Q: A tryptophan sits on one strand of this site, with methionines, tyrosines and a few charged residues elsewhere in the pocket. It belongs to the target, fatty acid-binding protein 2, liver-like, from Ciona.

The target sequence is: MEFVGTWMLKEQVGYEEFMKLMGVPEQYIAAGKNAPVTLKVECSDGENFVVTTTTGPKSWTDTFKVGEPATICGPGQRPINTVVHLVDGKLTGEYEIGGTNLQACRQVVGDKLHDILSTEGITFKRIFDRQ

The starting design, a helical minibinder of 70 residues, is: MTREDLLYALIAGVTILLLFRYAKKVGISEEERAELFEYLVENASDGAEAVRKFERYIEEAEERLRRERQ

What kind of evidence is there on how they fit?

A: Every structure, and every rise or fall in binding, is a computational prediction that no measurement has confirmed. Each variant is made from, and compared with, the best design so far, called the reference. Changes are always in the binder.

Q: What does L7F+L18P do?

A: Predicted affinity is lower. F7, in helix 1, lacks the leucine's contacts with target Y28 and A31. In helix 2, L18 lies along the target's Y95 to I97 and T100 to L102; P18 gives up Y95, E96 and N101, though it reaches target M22. Proline is shorter and disrupts helical hydrogen bonding, a plausible cause, but the two changes are not separated.

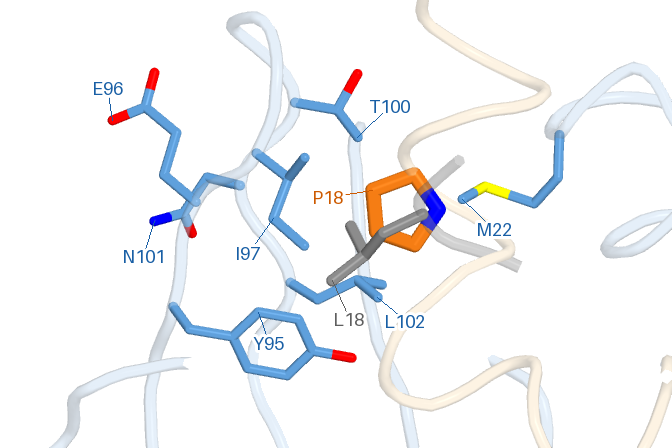
L18P beside target M22, Y95, I97 and L102, with the old side chain gray, the new one orange and target residues blue. Only one of the repeated predictions is pictured each time, with dashes for its possible hydrogen bonds; the text counts only contacts that most of the models share.

Q: And E4Q?

A: It ranks about level with the reference. Neither side chain at this helix 1 position makes steady contact with the target, so the lost charge presumably has little to act on.

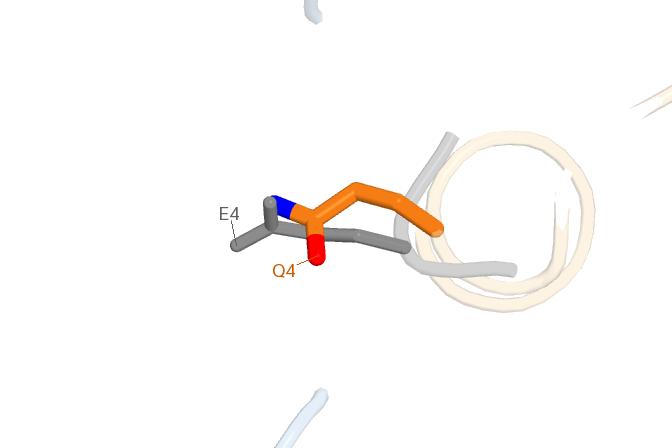
E4Q, with no target residue near enough to draw.

Q: How does F20Y+E55P fare?

A: This variant ranks lower. Y20, in helix 2, keeps the phenylalanine's contacts with target G23 and P25 but loses V24. In helix 4, E55 forms a salt bridge with target R78, which P55 hardly reaches. Losing that charge pair and straining the helix could explain the drop, although the tyrosine may contribute.

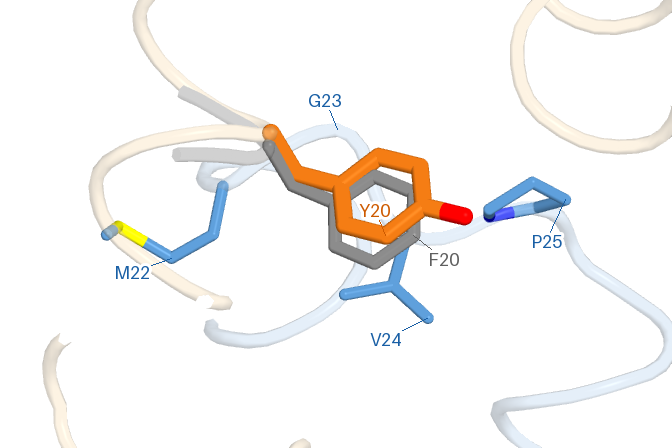
F20Y next to target M22, G23, V24 and P25.

Q: What about I16V+A48S?

A: Predicted affinity is essentially unchanged. Position 16, in helix 2, has no lasting target contact as either residue, and S48 in helix 4 rests against target Q77 as the alanine does. Both are modest substitutions.

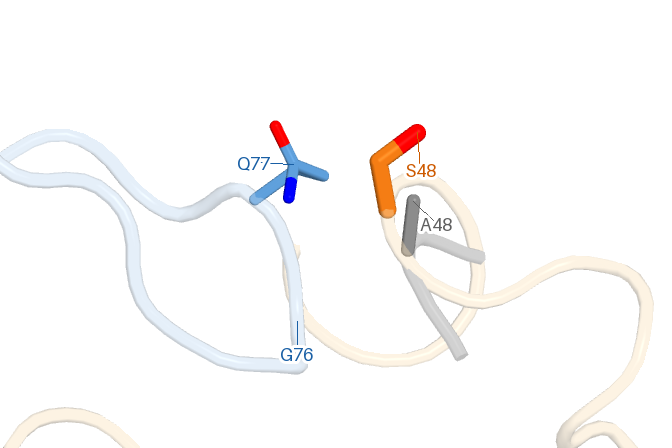
A48S beside target G76 and Q77.

Q: What happens with Y22W?

A: The ranking holds roughly steady. The larger ring in helix 2 adds target I97 to the tyrosine's contact with G98. Meanwhile, binder K24 and K25 lose hydrogen bonds to the backbone of target L21 and G98, respectively, so gains and losses may cancel.

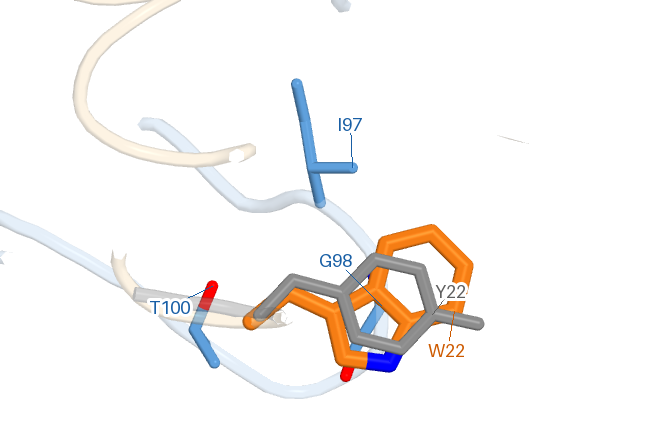
Y22W near target I97, G98 and T100.

Q: And F37R?

A: Predicted affinity is far lower. F37, in helix 3, lies against the ring of target Y28. With arginine, the binder's placement is too uncertain to read new contacts. A long, charged side chain may be a poor substitute for a compact ring here, but that is inference.

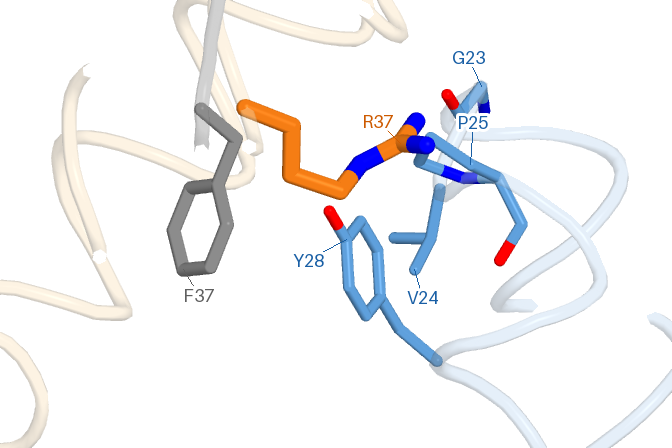
F37R laid onto the earlier design's pose, with target G23, V24, P25 and Y28.

Q: Where does L7Y+F20A land?

A: About where the reference does. Y7 keeps the leucine's contacts with target Y28 and A31. A20 only grazes the target's M22 to V24, whereas the phenylalanine covers G23 to P25. Binder F37 now meets target V24 and P25, perhaps making up for the missing ring.

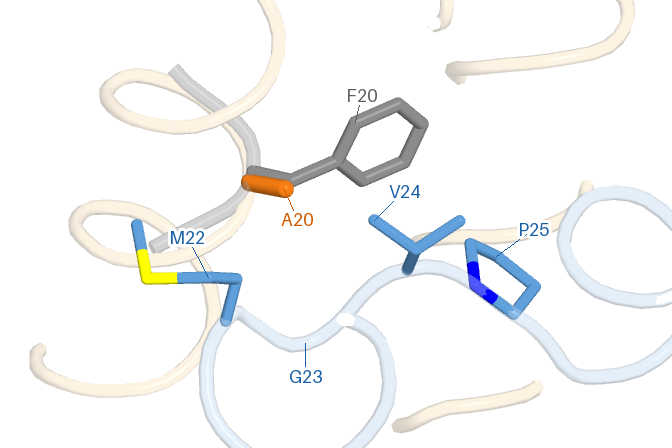
F20A facing target M22, G23, V24 and P25.

Q: What comes of L18E+F37I?

A: It ranks far lower. E18 forms a salt bridge with target R78, but of the leucine's broad patch it retains only I97. I37 still touches target Y28 and adds P25. Putting a carboxylate in a largely nonpolar spot costs it its surrounding water, which a salt bridge may not repay. The loss of the ring at 37 could also matter.

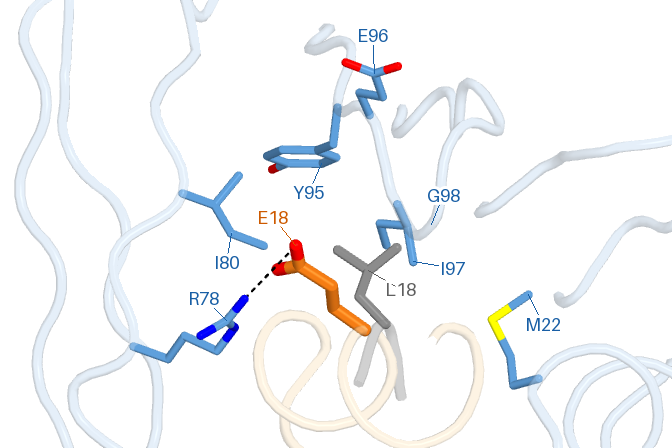
L18E among target R78, I80, Y95 and I97.

Q: And F37H?

A: Predicted affinity stays about the same. Histidine lies against target Y28 as phenylalanine does, and hydrogen-bonds to it too. Set beside the arginine result, this suggests that polarity is acceptable here when it comes in a flat, mostly neutral ring.

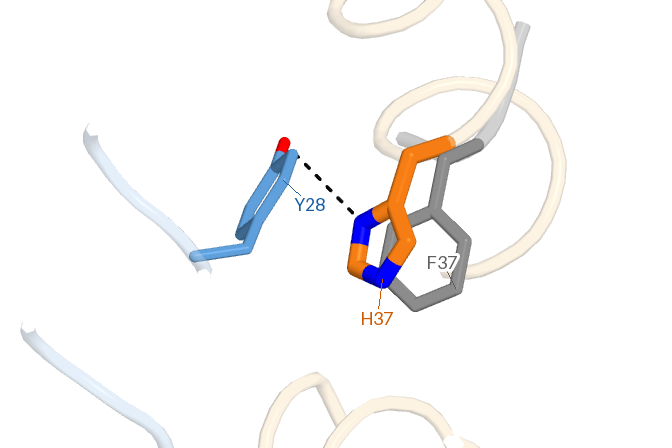
H37, from the change F37H, beside target Y28.

Q: What does G13V+L18Y give?

A: A far lower predicted affinity. Binder G13, in the loop between helices 1 and 2, only brushes target W60 and P75; valine presses against both. Y18 hydrogen-bonds to the backbone of target Y95 and L102, but loses E96 and N101, and binder V14 comes away from target L102 and L117. Added bulk may crowd the pocket, or the turn may need glycine's flexibility. This pair cannot tell which.

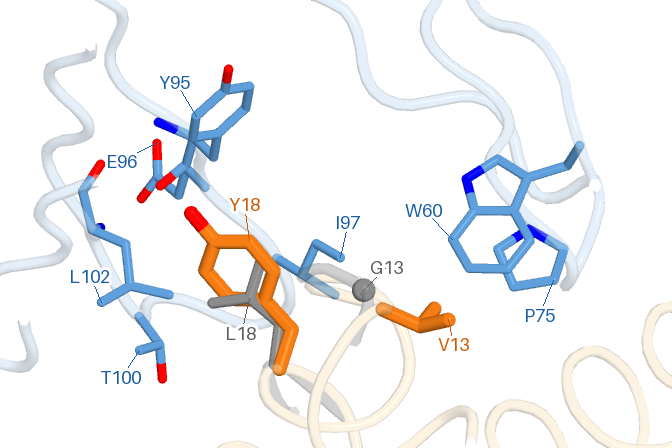
L18Y and G13V with target W60, P75, Y95, I97 and L102.

Q: How about F20I+R33Q?

A: Its rank is much the same. I20 keeps target G23 and V24 but not P25, and Q33 in helix 3 lacks the arginine's hydrogen bond to the backbone of target G23. Binder R3 gains a hydrogen bond to target Y28. Neither the ring at 20 nor the arginine's bond appears essential.

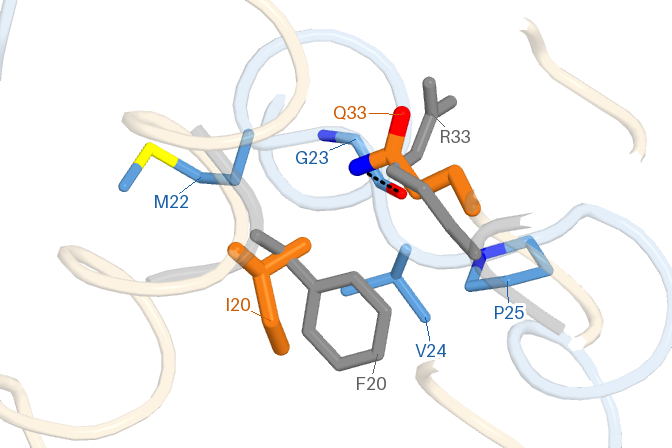
F20I and R33Q around target M22, G23, V24 and P25.

Q: What is the effect of L7R?

A: There is no clear shift in predicted affinity. Arginine keeps the leucine's contact with target Y28 and drops A31, which binder Y8 picks up. Its long aliphatic stem may stand in for leucine.

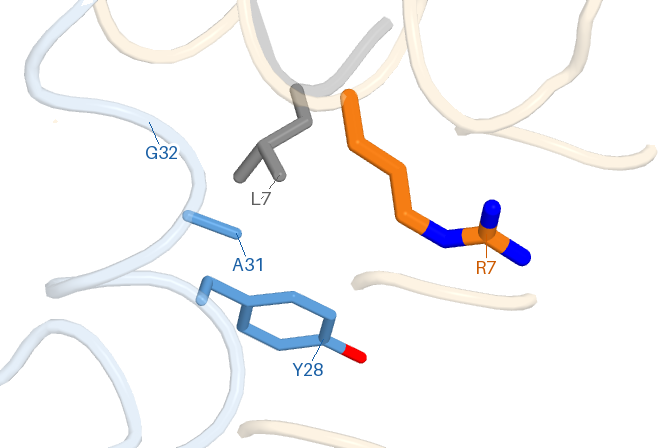
L7R near target Y28, A31 and G32.

Q: And D5Q?

A: It ranks alongside the reference, which is still the starting design. Glutamine at this helix 1 position touches target P57 just as aspartate does. The aspartate has no salt bridge in this design, which may be why its charge is not missed.

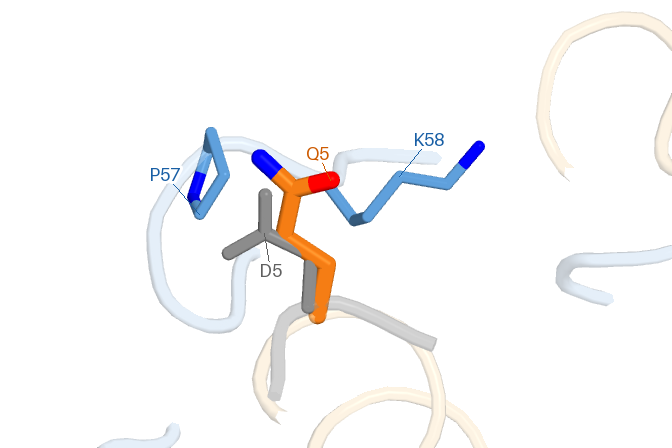
D5Q beside target P57 and K58.

Q: What about A9E+E60K?

A: Predicted affinity is higher, and this variant becomes the reference. E9, in helix 1, keeps the alanine's contact with target P75. Binder position 60, in helix 4, has no steady target contact before or after. Nearby in helix 1, D5 leaves target P57 and forms a salt bridge with K58, while Y8 gains target G56. A more acidic helix 1 may suit that lysine, but neither change can be credited alone.

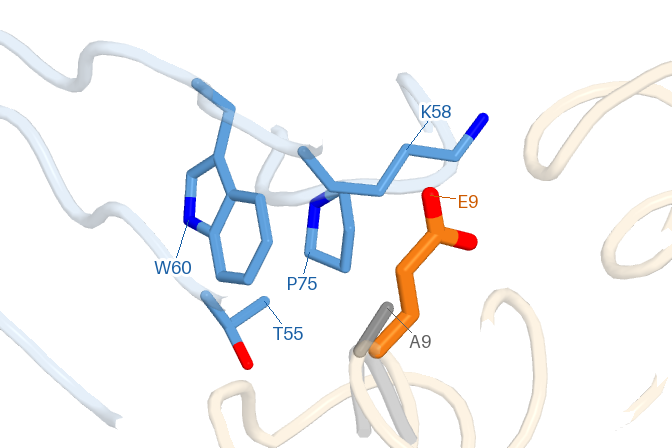
A9E with target T55, K58, W60 and P75.

Q: With those carried forward, what does D5E do?

A: It ranks higher and takes over as the reference. Both acids contact target K58 and form a salt bridge with it, while binder T15 moves from target R78 to P75. The contacts do not clearly explain the gain. Glutamate's extra methylene may ease the pairing, and it generally suits a helix better than aspartate.

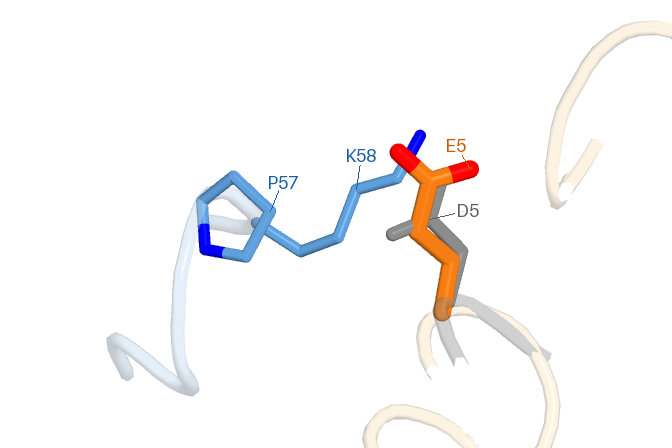
D5E next to target P57 and K58.

Q: How does L17M compare?

A: Its predicted affinity is lower. Methionine keeps this helix 2 leucine's contacts with target M19 and M22 and extends to L117. However, binder I11 loses target M19, and binder A12 loses target V37. The longer, more flexible chain may unsettle its neighbors' fit.

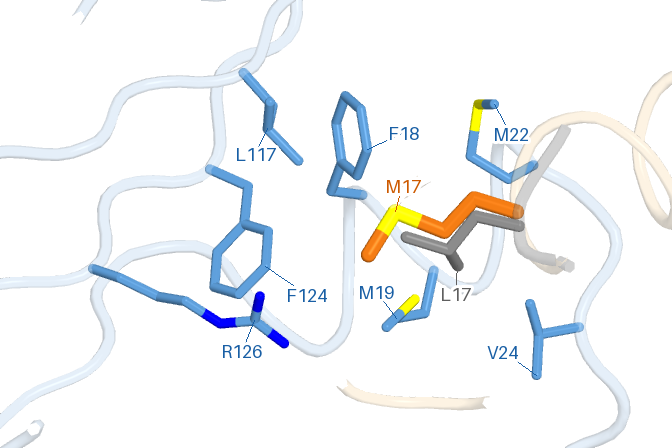
L17M among target F18, M19, M22, L117 and F124.

Q: And I11W?

A: That variant ranks lower. In helix 1, I11 nestles among target Y15, M19, G32 and A35, with a backbone hydrogen bond to R126. Tryptophan hydrogen-bonds to target Y15 and reaches V24 and Y28, but loses M19, A35 and the R126 bond. Binder Y8 also slips off target T55. The indole is probably too large to sit as isoleucine does.

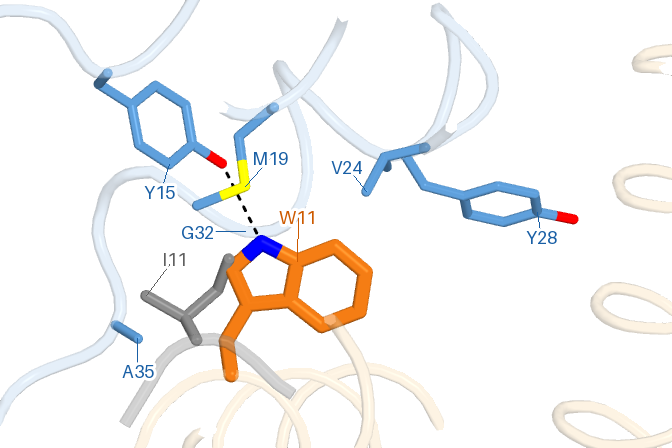
I11W among target Y15, M19, V24, Y28, G32 and A35.

Q: Which design is best overall?

A: The one carrying D5E+A9E+E60K. Its predicted affinity is far higher than the starting design's, and its interface is modelled with confidence.

Its sequence is: MTREELLYELIAGVTILLLFRYAKKVGISEEERAELFEYLVENASDGAEAVRKFERYIEKAEERLRRERQ

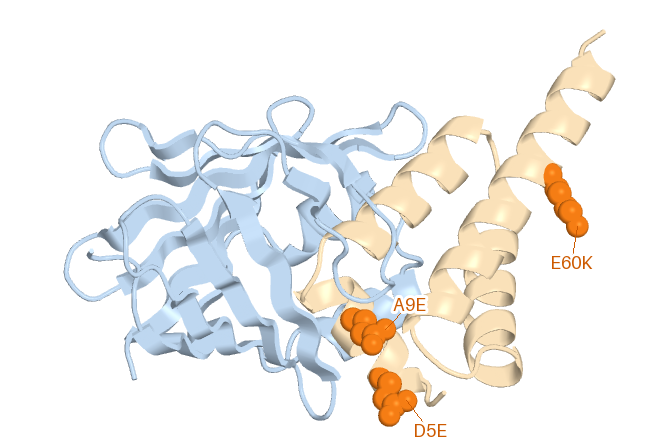
The final complex, with the target pale blue, the binder pale orange and side chains that differ from the start as orange spheres.

Q: What does this target want from a binder?

A: The predictions favor a nonpolar core of moderate-sized side chains. Binder I11 and L17 meet the target's helical region around M19, and enlarging the first or lengthening the second lowers predicted affinity. Binder A12 lies against target W60, V14 against Y95, L102 and L117, and L18 along Y95 to L102. Every variant replacing L18 ranks lower, though each carries another change, so keeping leucine there and glycine at 13 is the cautious reading.

Around that core, the predictions favor an acidic helix 1 facing target K58, with glutamate preferred to aspartate at 5 in the design carrying E9 and K60. They also favor a ring at 37, phenylalanine or histidine, against target Y28. The best design retains salt bridges from binder R21 to target E120 and from binder E55 to target R78, though neither is tested in isolation.

Binder positions 4, 5, 7, 16, 20, 22, 33 and 48 each accept at least one substitution with little predicted effect. The predictions argue against arginine at 37 and extra bulk in the core and, less directly, against helical prolines and charge at 18. A new hydrogen bond or salt bridge does not guarantee a higher rank when existing packing is lost with it.